Biochemist: What is the starting design, and how does it sit?

The target, a Streptomyces RidA family protein: MPSTLGRVRSVGRGFRAEVVSGHTRTLYCSGQTAMDAEGKPQHEGDMAAQLALSLDNLEAVLGEAGMSLANLVRLNVYTTDVDRLFPHYGVLAARLGAAGVAPATTMLGVARLAVPGQLVELEGTAVA

The starting nanobody: EVQLVESGGGLVQAGGSLRLSCVASGINIRDRYLAWYRQPPGNERDWVATITRDKLQYADSVKGRFTVSRDNAKNTLYLQMNSLEPEDTATYYCWDFFTEIWGQGTLVTVSS

Here is the predicted structure of the unmutated complex.
Amino acid sequence: MPSTLGRVRSVGRGFRAEVVSGHTRTLYCSGQTAMDAEGKPQHEGDMAAQLALSLDNLEAVLGEAGMSLANLVRLNVYTTDVDRLFPHYGVLAARLGAAGVAPATTMLGVARLAVPGQLVELEGTAVA
Amino acid sequence: EVQLVESGGGLVQAGGSLRLSCVASGINIRDRYLAWYRQPPGNERDWVATITRDKLQYADSVKGRFTVSRDNAKNTLYLQMNSLEPEDTATYYCWDFFTEIWGQGTLVTVSS
């Protein structure tokens, strides 16, 4: 029988960290951006829509491994404009909350993403 | 342990006002990036307002009607809501960016 996944612990000082135990598989996801199923960039200039589709694509990658958003333990958020992303970040946080998960998260501003027109990229690490 | 506890929700007629409170513990709100979100019945959670060290931001739907503020002495975040409309009906949540902890929410109902 698979062991019960043990996770989610705040380790103080207003910052979250997470200890994970009881898992047997680790998934390292490549960064996900707002691409359609054919790999074409979508929603140019629309930070909120790009964030939503990037998360949809991350969820699809998780699904291919037999996982879901509930399995995320680490999330890196890369954006070309932190101030512009911040008002829409709650959409991401709400979807993760609905899945019962609060992965340890870092958000960084970067000069640009690899694909022209992309404003945000999500890199997930998941366990099961 | 970090906790955020919202209060001040209730039933109010359109055109009325309410002030929501979010009492924080385990963090000092003085330097925190904090936000208000709301979840209308049957809908996704929407951003309302953000307060950082030196910036206030508001969703277009609430600009001019809602004001976010903090009282550092009480370690409390406020959302003053004026000129309320039925579309403002939602559960309102306080959120801390760095811990990503949500409060439990407080229900606001705006009747016609």
């Amino acid at each position: 029988m698979p062991s019960t996944l043990g996770r989610v612990r705040s380790v103080g000082r207003g910052f979250r960290a997470e200890v994970v135990s009881g898992h047997t598989r680790t998934l390292y996801c490549s960064g996900q951006t707002a691409m359609d199923a054919e790999g074409k960039p979508q929603h140019e200039g629309d930070m909120a829509a790009q964030l939503a589709l990037s998360l949809d694509n991350l969820e699809a990658v998780l699904g291919e491994a037999g996982m879901s958003l509930a399995n995320l333990v680490r999330l890196n958020v890369y954006t070309t404009d932190v101030d512009r992303l911040f008002p829409h970040y709650g959409v991401l946080a709400a979807r993760l909350g609905a899945a019962g998960v609060a992965p340890a998260t870092t958000m960084l501003g970067v000069a640009r993403l690899a694909v022209p027109g992309q404003l945000v990229e999500l890199e997930g690490t998941a366990v099961a | 342990e970090v906790q955020l506890v919202e209060s001040g929700g209730g039933l109010v007629q359109a055109g009325g006002s309410l002030r929501l409170s979010c009492v924080a513990s385990g963090i000092n709100i003085r330097d925190r990036y904090l936000a208000w979100y709301r979840q209308p019945p049957g809908n996704e959670r929407d951003w309302v307002a953000t307060i950082t060290r030196d910036k206030l931001q508001y969703a277009d739907s609430v600009k001019g009607r809602f004001t976010v503020s903090r009282d550092n002495a009480k370690n409390t975040l406020y959302l003053q809501m004026n000129s309320l409309e039925p579309e403002d009906t939602a559960t309102y949540y306080c959120w801390d960016f760095f811990t990503e902890i949500w409060g439990q929410g407080t229900l606001v109902t705006v009747s016609s």

Structural biologist: Its framework, CDR2 and part of CDR3 cover the target's helical stretch from D83 to A93, while CDR1 and the rest of CDR3 meet the target's loop at G14 to R16. Numbering runs sequentially along each chain, without an antibody scheme. Every structure and outcome here comes from prediction, and none from a binding measurement.

Biochemist: Binder K55 in CDR2 forms a salt bridge with target D83, and W95 in CDR3 lies against target F86, Y89 and A93. Does K55D with W95Y impair binding?

Structural biologist: Yes, predicted binding is impaired, and the model finds no reliable arrangement. Aspartate may repel the target's D83, and tyrosine offers less surface than tryptophan, but either could be responsible.

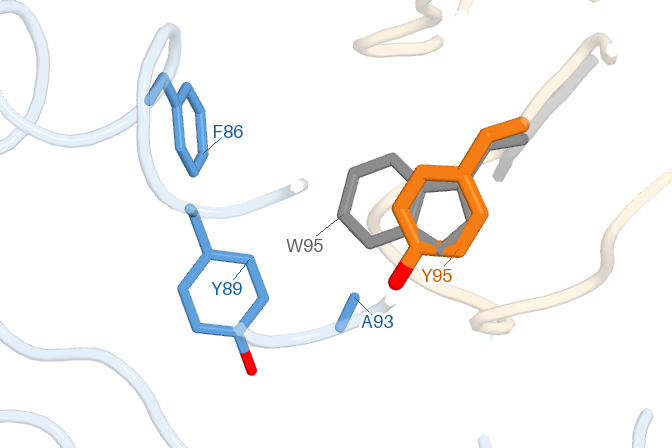
W95Y beside target F86, Y89 and A93, with the old side chain gray, the new one orange and target residues blue. In every panel, a dashed line is a polar contact in that particular model; the description keeps to bonds found in a majority of the models.

Biochemist: In CDR3, F98 touches target F15, while T99 touches target G14 and hydrogen-bonds through its backbone to R16. Good or bad for binding: F98M with T99S?

Structural biologist: Neither, by prediction, so the start remains the incumbent, our best so far. M98 keeps the F15 contact and S99 makes a backbone bond with G14. Binder Q57 gains a bond to target D83's backbone, perhaps offsetting binder E100's lost hold on target Y89.

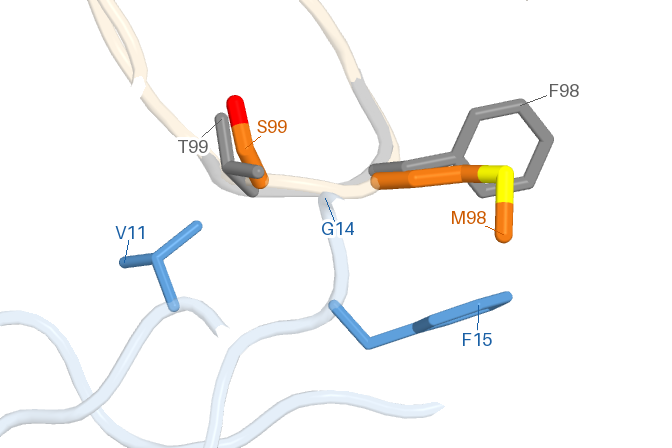
T99S and F98M with target V11, G14 and F15.

Biochemist: Would F98N with T99I, at those same loop contacts, make the binder better?

Structural biologist: Probably not; it looks unchanged, and the incumbent stays. Both new residues merely graze the target loop, and binder Q57 again reaches target D83. The original pair apparently contributes little that is irreplaceable.

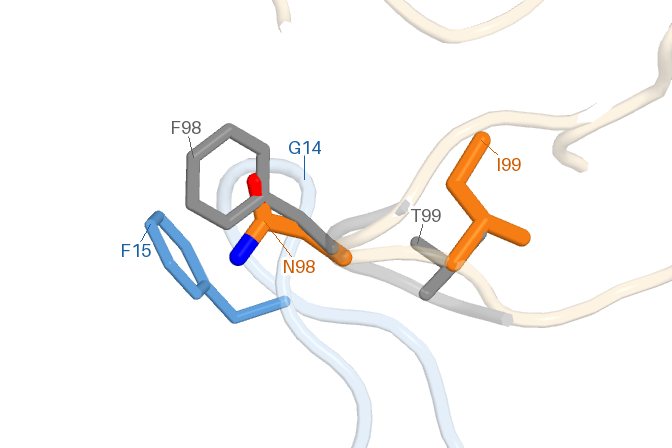
T99I and F98N with target G14 and F15.

Biochemist: T50 in CDR2 touches target F86. E100 in CDR3 has a salt bridge to target R16 and a hydrogen bond to Y89. Does T50I with E100Y impair binding?

Structural biologist: No, it improves predicted binding and becomes the incumbent. I50 meets target P87, and binder T52 picks up F86. Y100 gives up the salt bridge but lies among target Y89, A93, A102 and T105, hydrogen-bonding to Y89 and T105. A ring with a polar tip plausibly suits this mostly nonpolar patch, though I50 may share the credit.

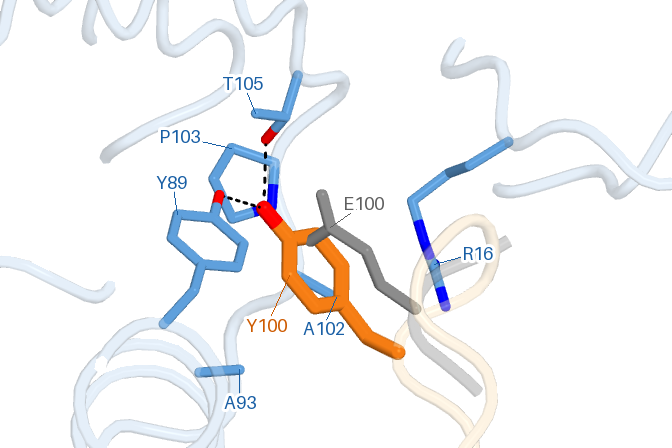
E100Y with target R16, Y89, A93, A102, P103 and T105.

Biochemist: N28 in CDR1 has no steady contact, and T99 still meets target G14 and R16. Good or bad for binding: N28T with T99E?

Structural biologist: Bad, according to the prediction, so both are dropped. The mutant has no dependable placement, leaving no contacts to explain why.

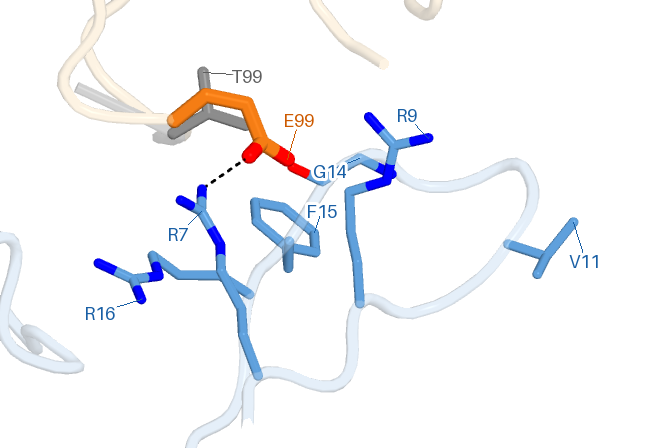
T99E with target R7, R9, V11 and G14 to R16.

Biochemist: Would T99E make the binder better alongside Y33I, which replaces a CDR1 ring resting on target F86?

Structural biologist: Probably, yes; this is the new incumbent. I33 keeps the F86 contact, and E99 adds a salt bridge to target R16 while retaining the backbone bond. Binder Y100 also reaches target L96, though a few contacts elsewhere lapse. Glutamate suits a neighboring arginine, but its two different outcomes suggest that the accompanying mutation matters.

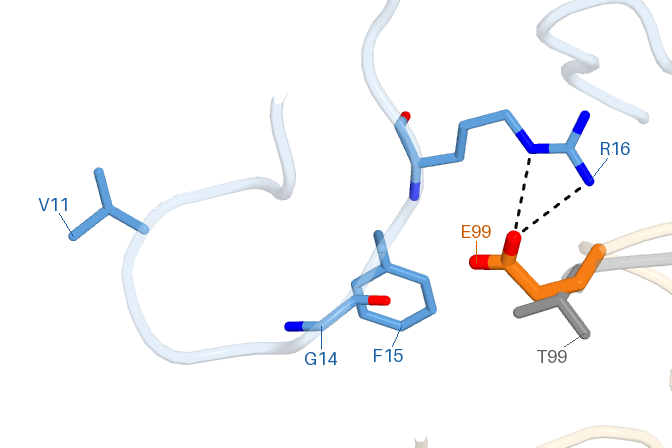
T99E with target V11, G14, F15 and R16.

Biochemist: With I33 on target F86 and E99 paired with target R16, does I33W with E99H impair binding?

Structural biologist: Yes, severely in the prediction, which yields no trustworthy complex. Tryptophan may crowd F86, and histidine lacks the negative charge that complements R16. We keep the incumbent.

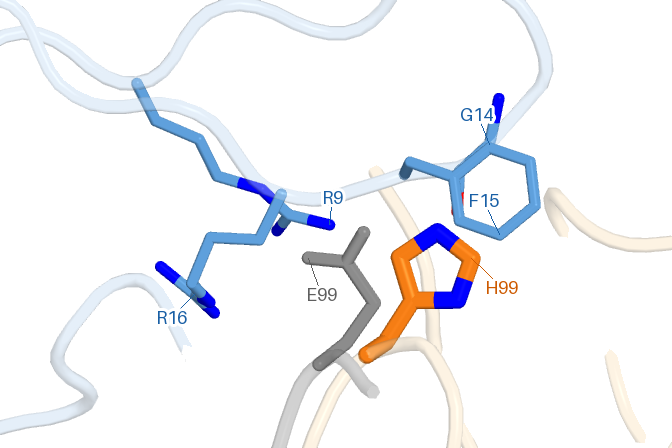
E99H with target R9, G14, F15 and R16.

Biochemist: E99 holds target R16, and Y100 fills the patch around target Y89 and T105. Good or bad for binding: E99T with Y100E?

Structural biologist: Bad, as modelled, and neither is kept. T99 touches target V11 and G14, while E100 takes over the R16 salt bridge and bonds to Y89. The charge pair survives, so losing the tyrosine's broad contact is a likely cost.

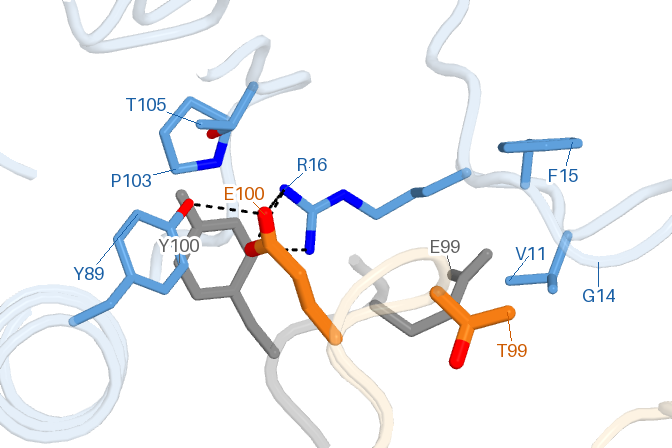
Y100E and E99T with target V11, G14 to R16, Y89, P103 and T105.

Biochemist: Binder N28 and R53 have no steady contacts, F97 touches target F86 and Y89, and F98 now only brushes target R16. Would N28T, R53P, F97I and F98L together make the binder better?

Structural biologist: Probably, yes, by a large margin, and all four enter the incumbent. I97 retains F86 and Y89, and L98 reaches M107 on a target strand. T28 grazes target R13, P53 makes no lasting contact, and binder E99 gains target F15. Smaller aliphatic side chains may fit better against the target's rings, and proline may stiffen CDR2, but no single mutation can be credited.

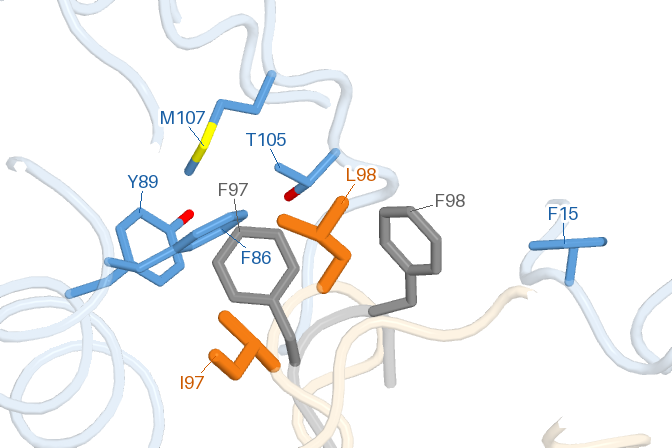
F98L and F97I with target F15, F86, Y89, T105 and M107.

Biochemist: R32 in CDR1 hydrogen-bonds to target R13's backbone, and Y100 occupies its patch beside target Y89. Does R32Q with Y100E impair binding?

Structural biologist: Yes, predicted binding falls sharply, so the incumbent stands. Q32 scarcely reaches R13, E100 has only a salt bridge to target R16, and binder L98 loses target M107. Binder E99 gains a salt bridge to target R9, yet charge pairs again seem a poor substitute for the ring. R32Q may add to the loss.

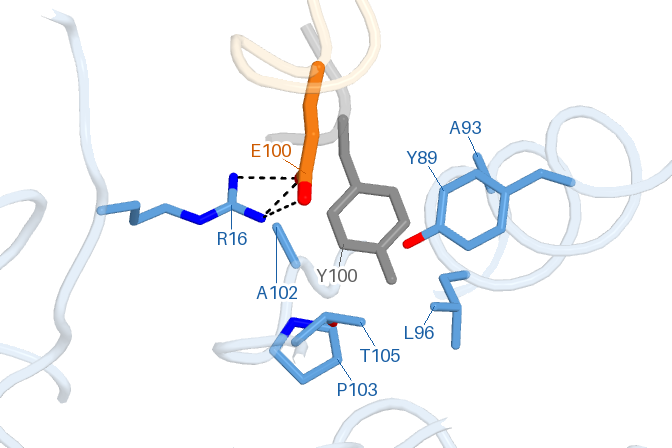
Y100E with target R16, Y89, A93, L96, A102, P103 and T105.

Biochemist: T28 grazes target R13, while Q57 in CDR2 touches target D83 and bonds to its backbone. Good or bad for binding: T28R with Q57L?

Structural biologist: Neither, in the model, and the incumbent stays. R28 finds no steady partner, and L57 touches D83 without the hydrogen bond, suggesting that bond is dispensable.

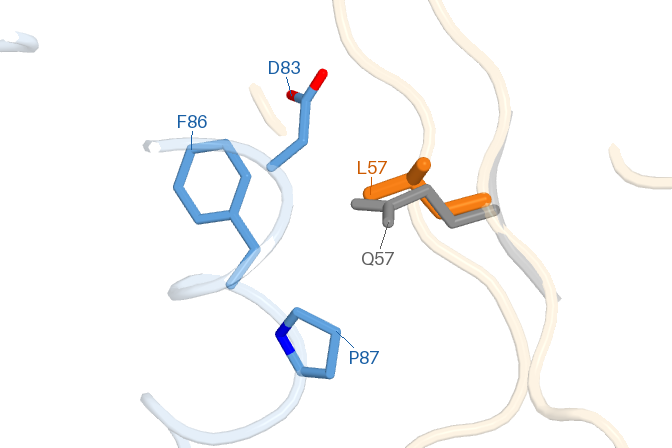
Q57L with target D83, F86 and P87.

Biochemist: I27 in CDR1 touches target G14, and I101 in CDR3 just brushes target R16. Would I27L with I101Y make the binder better?

Structural biologist: Probably, yes, and both carry forward. Y101 lies against G14 and R16 and hydrogen-bonds to G14's backbone. L27 makes only glancing contact, but binder G26 gains a backbone-to-backbone bond with G14. Glycine leaves its backbone exposed, so these bonds plausibly pin the target loop.

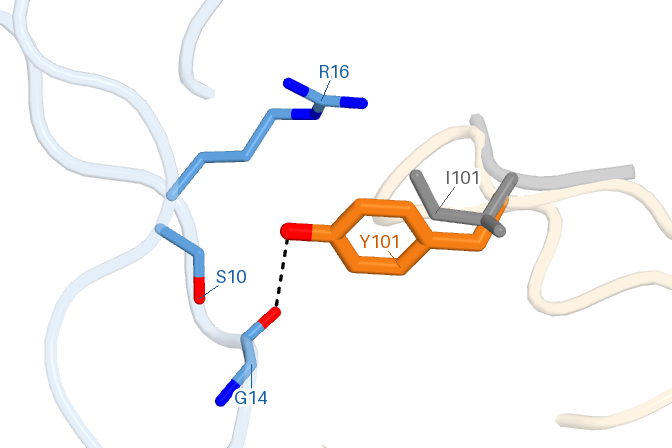
I101Y with target S10, G14 and R16.

Biochemist: So G26 and Y101 both bond to target G14. Does G26Y with Y101F impair binding?

Structural biologist: Yes, the predicted loss is large, and the mutant is set aside. Y26 meets target R9 instead, F101 shifts to target F15, and binder R32 loses F15. Both bonds to G14 vanish, probably because phenylalanine lacks the hydroxyl and added bulk at 26 disturbs the close backbone approach.

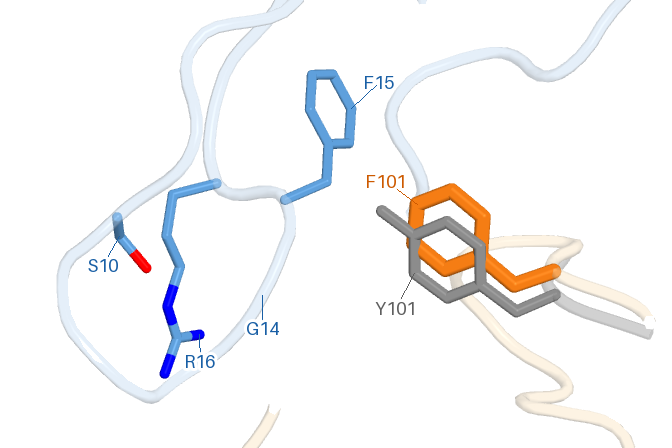
Y101F with target S10, G14, F15 and R16.

Biochemist: E99 now touches target F15 and bonds to R16's backbone, while Y101 holds target G14 and R16. Good or bad for binding: E99T with Y101I?

Structural biologist: Bad, by prediction, so the incumbent holds. T99 keeps a backbone bond to R16, but I101 hardly reaches it. Binder G26 loses its G14 bond, and binder R32 moves from target R13 and F15 to G14. The loop contacts appear to depend on one another.

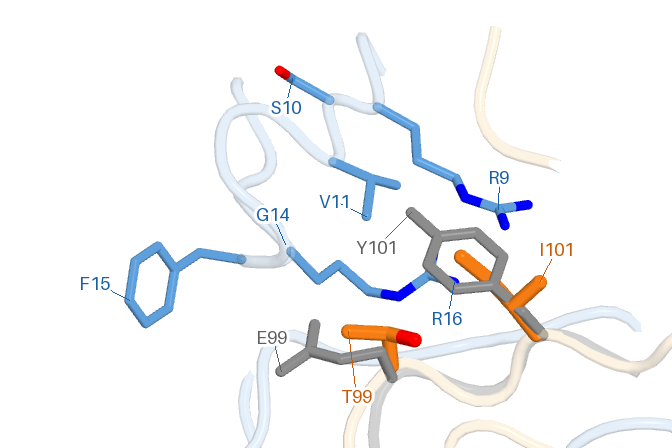
E99T and Y101I with target R9 to V11 and G14 to R16.

Biochemist: I33 touches target F86, and L98 touches target Y89 and M107. Would I33V with L98F make the binder better?

Structural biologist: Probably not; it looks worse, and neither is adopted. V33 retains F86, F98 keeps M107 but trades Y89 for F86, and binder D31 gains a salt bridge to target R13. Those contacts don't clearly explain the decline.

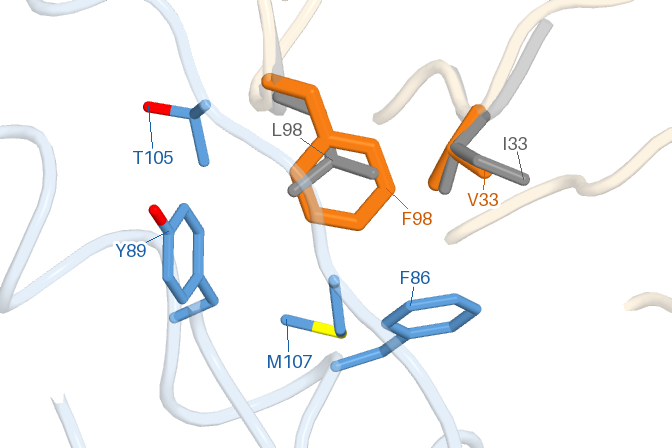
L98F and I33V with target F86, Y89, T105 and M107.

Biochemist: Take I33, on target F86, and E99, on target F15 and R16. Does I33Y with E99T impair binding?

Structural biologist: Yes, greatly, as computed. Y33 still touches F86 and T99 keeps a backbone bond to R16, but binder G26 and Y101 lose their bonds to target G14, and binder R32 loses F15. Restoring these starting residues seems to unsettle the wider loop interface, though I can't separate their effects.

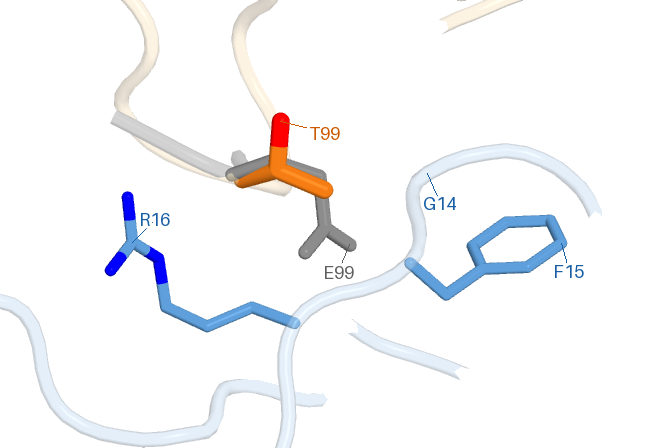
E99T with target G14, F15 and R16.

Biochemist: Which design comes out best?

Structural biologist: The incumbent carrying I27L, N28T, Y33I, T50I, R53P, F97I, F98L, T99E, E100Y and I101Y. It is predicted to bind far better than the start, with a confidently modelled interface.

Its sequence: EVQLVESGGGLVQAGGSLRLSCVASGLTIRDRILAWYRQPPGNERDWVAIITPDKLQYADSVKGRFTVSRDNAKNTLYLQMNSLEPEDTATYYCWDILEYYWGQGTLVTVSS

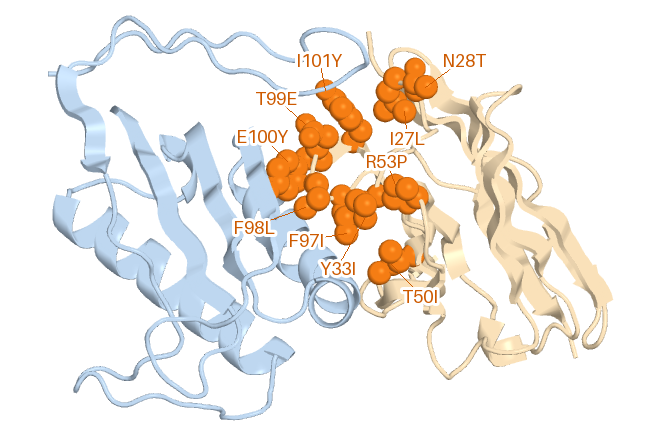
The whole final complex, with the target pale blue, the binder pale orange and side chains that differ from the start as orange spheres.

Biochemist: What does this target want from a binder?

Structural biologist: The predictions favor aliphatic side chains at binder 33, 50, 97 and 98, covering target F86, P87, Y89 and M107. Binder Y37, W47 and W95 sit on target P87 and G90, and K55 complements target D83. They favor tyrosine at binder 100, combining nonpolar contact with hydrogen bonds to target Y89 and T105. At the target's R13 to R16 loop, they favor backbone hydrogen bonds from binder G26, R32, E99 and Y101, with glutamate at 99 succeeding alongside isoleucine at 33.

They disfavor trading the ring at binder 100 for a charge, returning to aromatics at 33 or 98, adding bulk at 26, losing the hydroxyl at 101 and placing an acid at 55. Binder 28 and 57 look more tolerant. All these mutations come in combinations, so each single-position preference remains an inference.